Interviewer: The target is a BrnT family toxin from an unclassified Desulfovibrio.

Target sequence: MNMEFEWDEAKRQSNLEKHGVDFIDAALVLADAPLILEDTRRDYGEQRCLALGEKNGLLFVVAFTLRDGAFRIISARRANARERRSYEKRIEQEATHPYDPA

Starting minibinder: QPPPGTHRFTLDFANLSHEQIKKVIKLLRQALKILERQRKRVPNKKKFERILRRFYEILEEAEKYYEKREREYRKKHRQ

Computed backbone of the complex, before any changes:
């Protein structure tokens, strides 16, 4: 049983240069992410999701879409201060209601 | 088949802990819940339904794998 990830290799390289985040690490963050959000900022006929997850004490935001049996990684970066506050609030809320994962 | 220039990365469930597999199942459920909310807004409904069906199949397989592994874990720890 496998979990499949994919990405455009040129995009991986540009994302690494721009944001300092390798998509290999983004895939690991995504696989372990406690929070998945809808990305409502785009509407070009493909639903995008945001995974928020921590690695080594840092919070990451991974944009992905679901494609034919794979998680397609579109971008990955460090969360900003607003996103970290929102994440911490949502995770705290989940801890208060652990019986209701969704 | 993925487009040219696509790189693939695979996580084998055999290399994941029992707790990591549970997190993957939760991830799949969350992603599918988001997709279900978007059903009315997608322009290519047939493509959307294919993707949705494929991920429901993946979720079912992950759940069966988790149950099998949990049974094997319990059997090992009853000795």
């Amino acid at each position: 049983m496998n979990m499949e990830f994919e990405w455009d290799e040129a995009k991986r390289q540009s994302n690494l240069e721009k944001h300092g985040v390798d998509f290999i690490d983004a895939a690991l963050v995504l696989a372990d992410a406690p929070l998945i959000l809808e990305d409502t900022r785009r509407d070009y006929g493909e639903q995008r999701c945001l995974a928020l997850g921590e690695k080594n004490g840092l919070l990451f935001v991974v944009a992905f879409t679901l494609r034919d049996g794979a998680f397609r990684i579109i971008s990955a970066r460090r969360a900003n201060a607003r996103e970290r506050r929102s994440y911490e609030k949502r995770i705290e809320q989940e801890a208060t209601h652990p019986y209701d994962p969704a | 088949q993925p487009p040219p220039g696509t790189h693939r990365f695979t996580l084998d469930f055999a290399n994941l802990s029992h707790e990591q597999i549970k997190k993957v199942i939760k991830l799949l459920r969350q992603a599918l819940k988001i997709l279900e909310r978007q059903r009315k807004r997608v322009p290519n409904k047939k493509k959307f339904e294919r993707i949705l069906r494929r991920f429901y199949e993946i979720l079912e397989e992950a759940e069966k794998y988790y149950e099998k592994r949990e049974r094997e874990y319990r059997k090992k720890h009853r000795q």

Designer: Every structure and effect on binding here is a model's prediction, a presumably reasonable guess rather than a measurement.

Interviewer: Round one makes L11R and I34L in the binder. Its strand residue L11 rests on target F5 and L28, and I34, in the first helix, on target I36, L37, E38 and C49. Does the pair hurt binding?

Designer: Yes, predicted binding falls, so the starting design remains the incumbent. L34 keeps the same neighbours. R11 holds its backbone hydrogen bond to target M3 but loses both hydrophobic contacts. A charge probably suits that greasy patch poorly, though neither mutation appears alone.

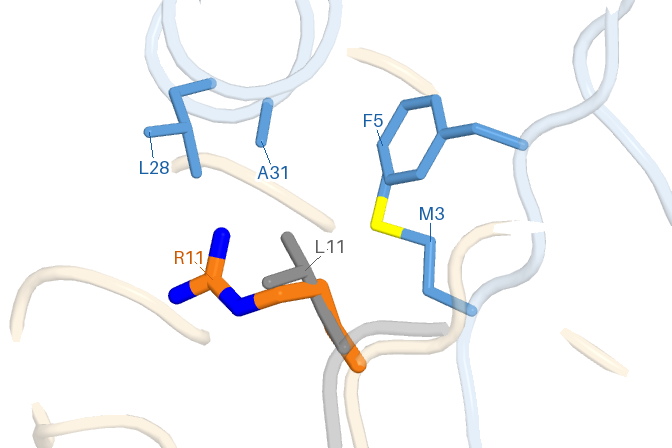
L11R beside target M3, F5, L28 and A31, with the old side chain gray, the new one orange and target residues blue. In every panel, a dashed line is a polar contact in that particular model; some don't hold up in repeat predictions, and the text doesn't count them.

Interviewer: Next come H7D and F55I. Binder H7 pairs with target W7, while F55, in the second helix, covers target L66, G69, A70 and F71. Would the binder hold on more firmly?

Designer: No, far less firmly, the model says. D7 keeps the pairing but brings its negative charge near target E9, and I55 reaches only L66. Repulsion and lost packing could both contribute.

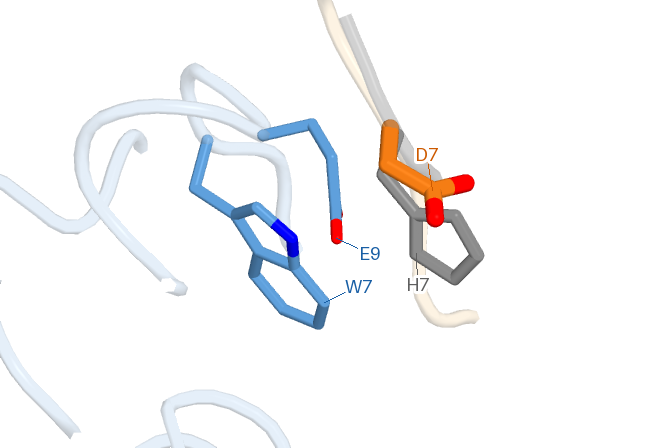
H7D with target W7 and E9.

Interviewer: Binder I51, also in the second helix, leans on target L66. How does I51A change affinity?

Designer: It is predicted to lower it. Alanine hardly reaches L66, so the longer side chain probably supplies useful hydrophobic contact.

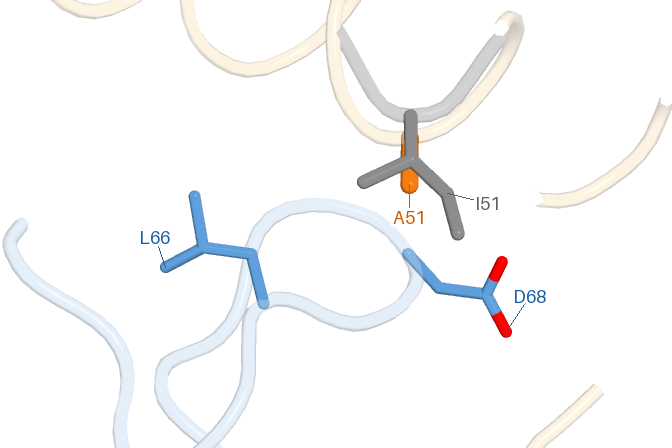
I51A with target L66 and D68.

Interviewer: Binder G5, in the opening loop, shares a backbone hydrogen bond with target E9. Verdict on G5R?

Designer: Detrimental, by prediction. That bond survives and arginine adds no contact, while binder T10 loses touch with target E4. Perhaps the loop needs glycine's flexibility.

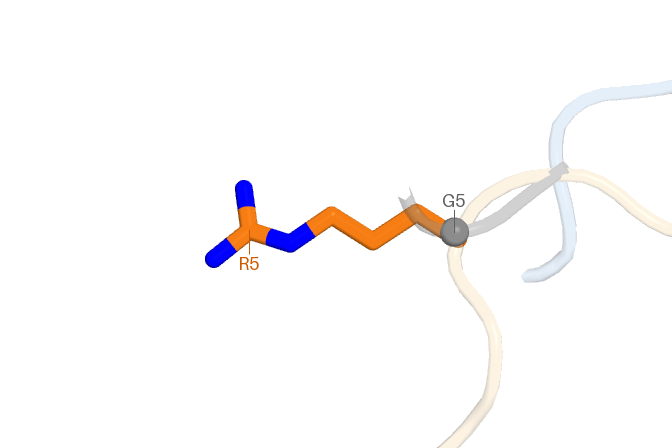
G5R, with no target residue close enough to draw.

Interviewer: Two binder loop residues are next: P3 grazes target R67, and F13 lies against target M1, N2 and M3. Do P3E and F13W hurt binding?

Designer: No, computed binding is essentially unchanged, so the incumbent stays. E3 forms a salt bridge with R67, and W13 adds hydrogen bonds to the backbone of M1 and N2. But W13 leaves M3, and binder T10 leaves target E4, so gains and losses may cancel.

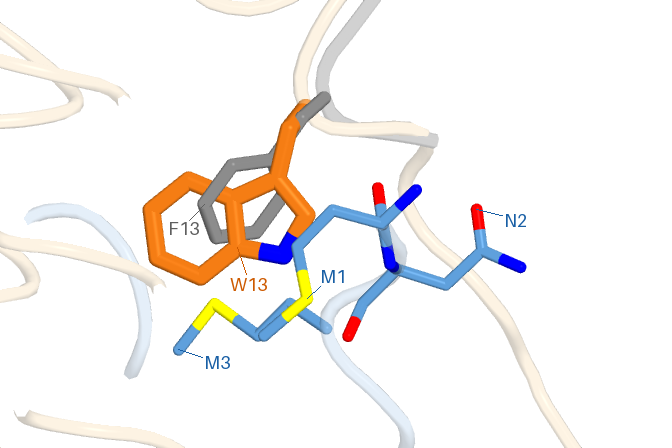
F13W with target M1, N2 and M3.

Interviewer: Now F13L joins R54L, where the binder's second helix just brushes target D68 and G69. Would that give a firmer hold?

Designer: No, the predicted hold is much weaker. L13 keeps target M1 and M3 but loses N2, L54 sits against acidic D68, and binder I58 shifts from target G69 to M1. Losing the aromatic ring or the positive charge could be responsible.

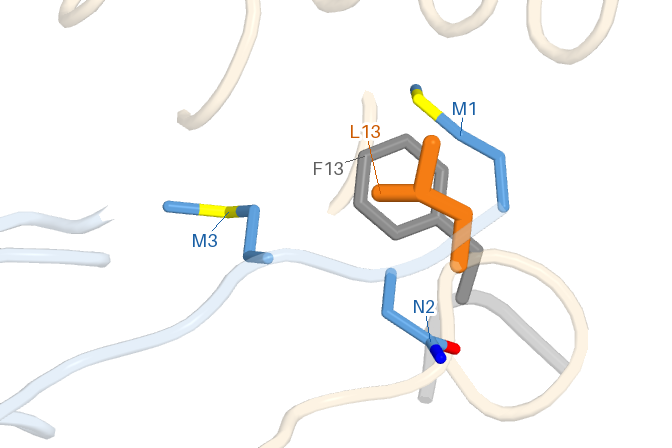
F13L with target M1, N2 and M3.

Interviewer: Binder T10 touches target N2 and hydrogen bonds to E4, and binder E61 lies against target M1. What do T10N and E61D do to affinity?

Designer: They probably leave it unchanged in the model, and neither is kept. N10 retains only N2, and D61 still meets M1. The hydrogen bond to E4 seems dispensable.

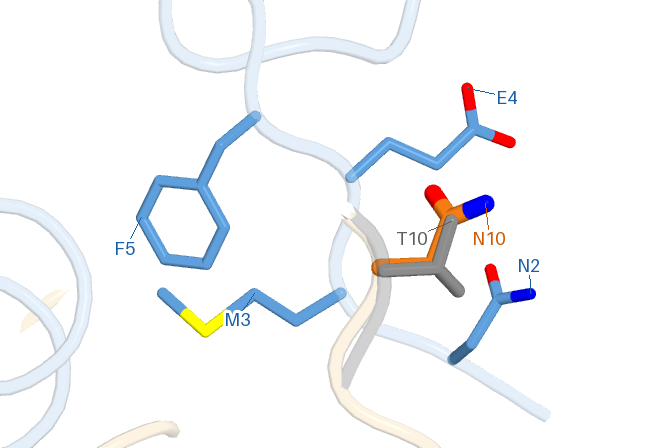
T10N with target N2, M3, E4 and F5.

Interviewer: Back to binder F13, on the target's first three residues. Verdict on F13W alone?

Designer: Predicted neutral, and not carried forward. Tryptophan hydrogen bonds to the backbone of target N2 but again gives up M3. Either aromatic ring appears to serve.

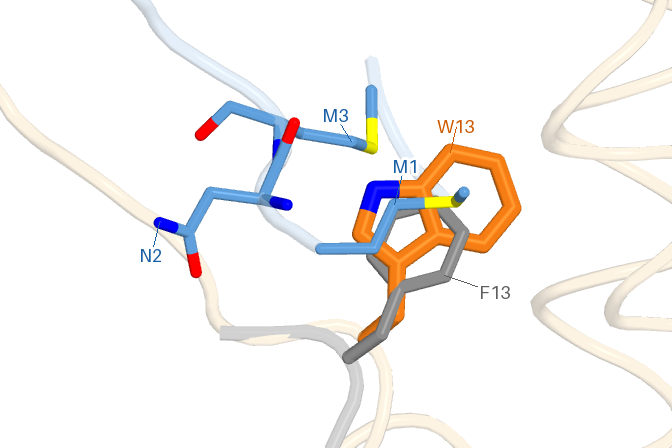
F13W with target M1, N2 and M3.

Interviewer: Binder H7 meets target W7 through both backbone and side chain. Does H7M hurt?

Designer: No, expected binding is about the same, and histidine stays. Methionine preserves both contacts and also touches target E9, without the like charge aspartate brought. The backbone pairing may matter more here than the ring.

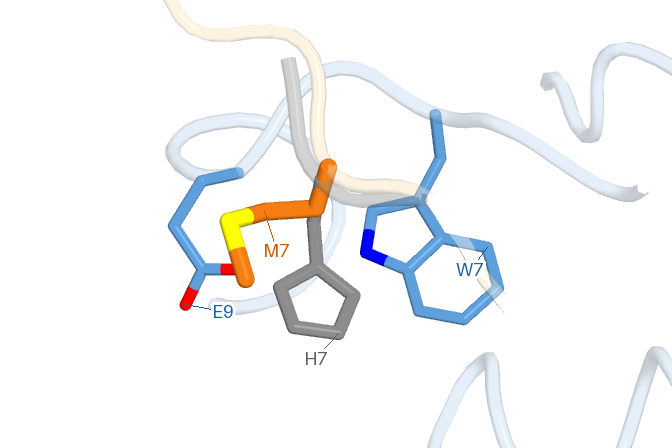
H7M with target W7 and E9.

Interviewer: Binder P2 skims target E6. Binder Q38, in the first helix, hydrogen bonds to target E38 and lies against it and Q47. Would P2N with Q38Y tighten the grip?

Designer: No, the prediction is a looser grip. The binder's new N2 finds no stable partner, Y38 reproduces glutamine's contacts, and T10 leaves target E4. These contacts don't clearly explain the drop.

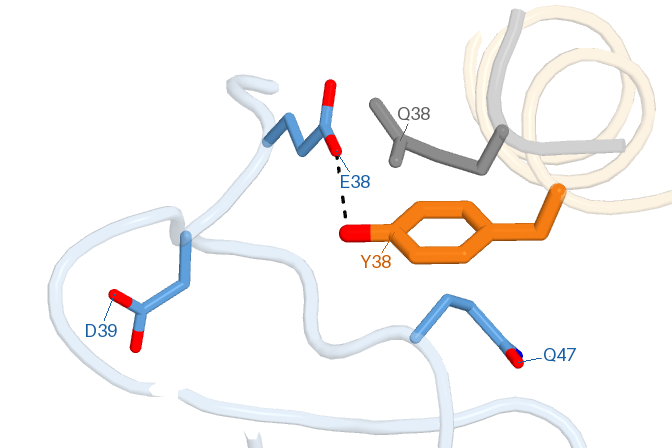
Q38Y with target E38, D39 and Q47.

Interviewer: The next round pairs Q38W, at that same site, with K26R, where the binder's lysine only grazes target P101. How does affinity change?

Designer: Predicted affinity rises, and this becomes the incumbent. W38 keeps the hydrogen bond to target E38 and rests on Q47, while R26 settles against target A33. Binder K23, L28 and A31 gain contacts with target A33, M3 and L66 respectively, although L27 leaves target I36 and T10 leaves E4. The first helix may sit better overall, but neither mutation can take the credit alone.

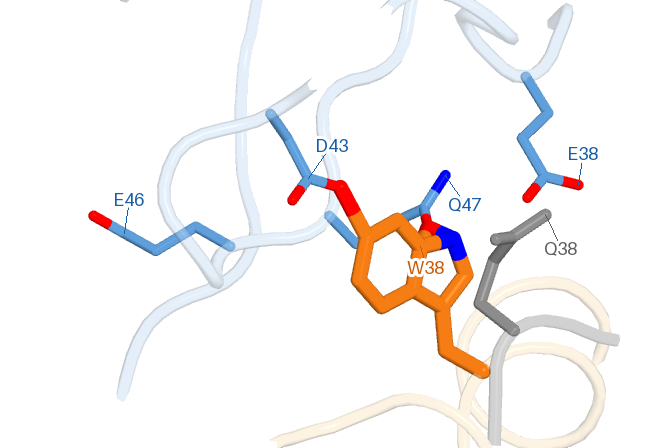
Q38W with target E38, D43, E46 and Q47.

Interviewer: Binder Q30, in the first helix, touches target I36, and F55 still spans target L66, G69, A70 and F71. Verdict on Q30P with F55L?

Designer: Strongly detrimental in the prediction. The model can't place the binder with confidence, so there are no new contacts to read. Proline tends to break helices, and leucine lacks phenylalanine's broad face, so either could matter.

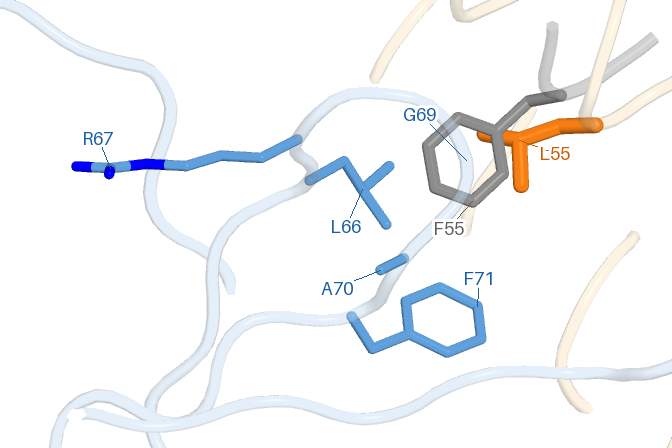
F55L with target L66, R67, G69, A70 and F71.

Interviewer: Binder P4, in the opening loop, is only just in reach of target D8. Does P4V hurt?

Designer: No, modelled binding hardly moves, and proline stays. Valine makes no lasting contact. Binder R8 gains a salt bridge to target E6, while P3 and T6 lose target R72, possibly an even trade.

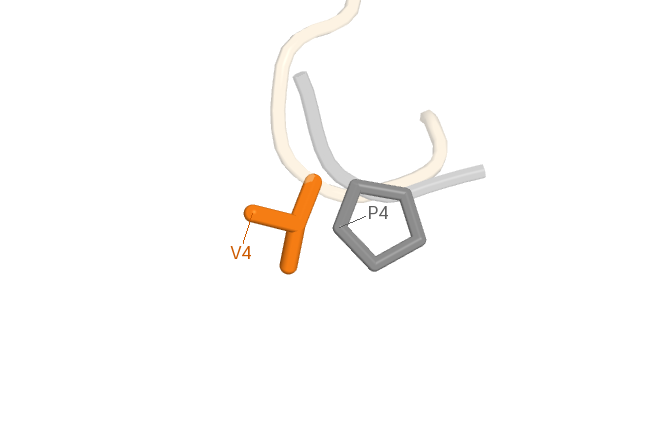
P4V, with no target residue close enough to draw.

Interviewer: Binder F55 returns, on its patch between target L66 and F71. Would F55D alone bind more firmly?

Designer: No, less firmly, by prediction. Aspartate still touches L66 and hydrogen bonds to the backbone of target D68 and G69, but leaves A70 and F71. Other contacts shift too, with binder K23 and R26 losing target A33. Polar bonds apparently can't replace the ring's broad packing.

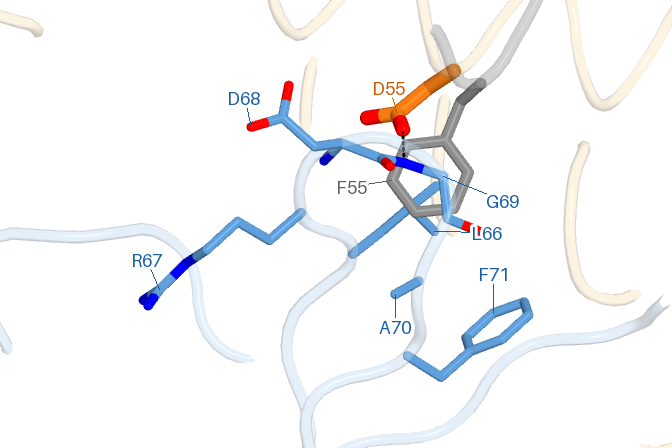
F55D with target L66, R67, D68, G69, A70 and F71.

Interviewer: Binder E61, in the second helix, rests against target M1. How does E61S change affinity?

Designer: It raises predicted affinity, giving a new incumbent. Serine scarcely touches M1, while binder R8 and T10 now lie against target E4. Removing bulk or charge may let the neighbouring strands settle. That would fit the lack of gain with still-acidic aspartate, though that came paired with T10N.

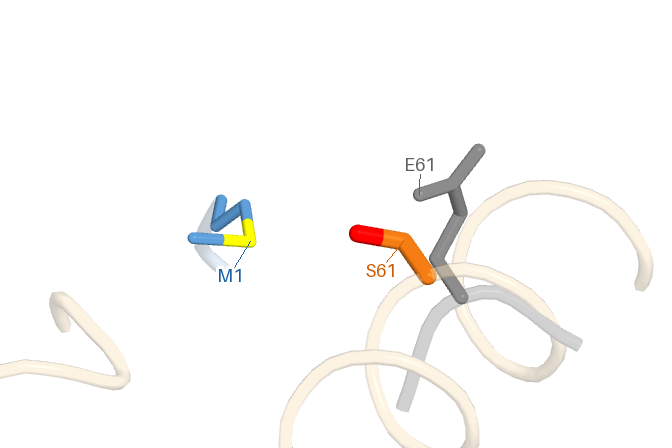
E61S with target M1.

Interviewer: In this incumbent, binder L11 pairs with the backbone of target M3 and nestles against M3 and F5. Verdict on L11M?

Designer: Detrimental, according to the model, so leucine stays. Methionine keeps those contacts and adds target A31, and binder L27 and Q30 gain contacts with target I36. However, K23 and R26 lose target A33. The longer side chain may nudge the first helix out of position.

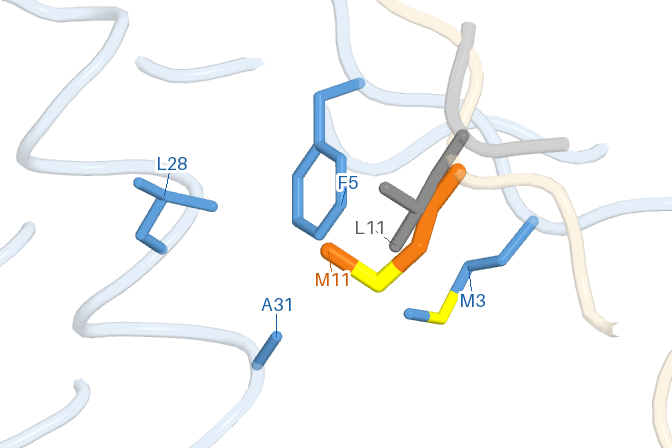
L11M with target M3, F5, L28 and A31.

Interviewer: Which design comes out best?

Designer: The one carrying K26R, Q38W and E61S, which is predicted to bind far better than the start, with a confidently modelled interface.

Final sequence: QPPPGTHRFTLDFANLSHEQIKKVIRLLRQALKILERWRKRVPNKKKFERILRRFYEILESAEKYYEKREREYRKKHRQ

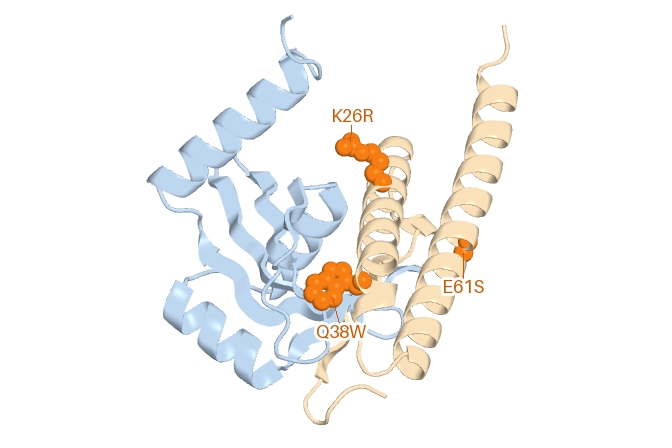
The final complex, with the target pale blue, the binder pale orange and side chains that differ from the start as orange spheres.

Interviewer: So what does this target want from a binder?

Designer: The predictions favor a strand paired with the target's first strand, with binder positions 5, 7, 9, 11 and 13 bonding to the backbone of target E9, W7, F5, M3 and M1. They prefer glycine at 5, leucine at 11 and an aromatic ring at 13, and accept histidine or methionine at 7. Binder F9, never varied, covers target F5, W7, I24 and A27.

In the helices, they favor phenylalanine at 55 and isoleucine at 51 against the target's L66 to F71 stretch, with binder L27, L28, A31 and L35 completing the hydrophobic face. Around it, they favor R26 and W38 together, and a small, uncharged serine at 61.

They argue against shrinking 51 or 55 and against charge on the hydrophobic patches. From paired mutations only, they also caution against an acid near target E9, proline within the first helix, and leucine at both 13 and 54. Extra hydrogen bonds or salt bridges bring no predicted gain in the rounds where they come with lost hydrophobic packing.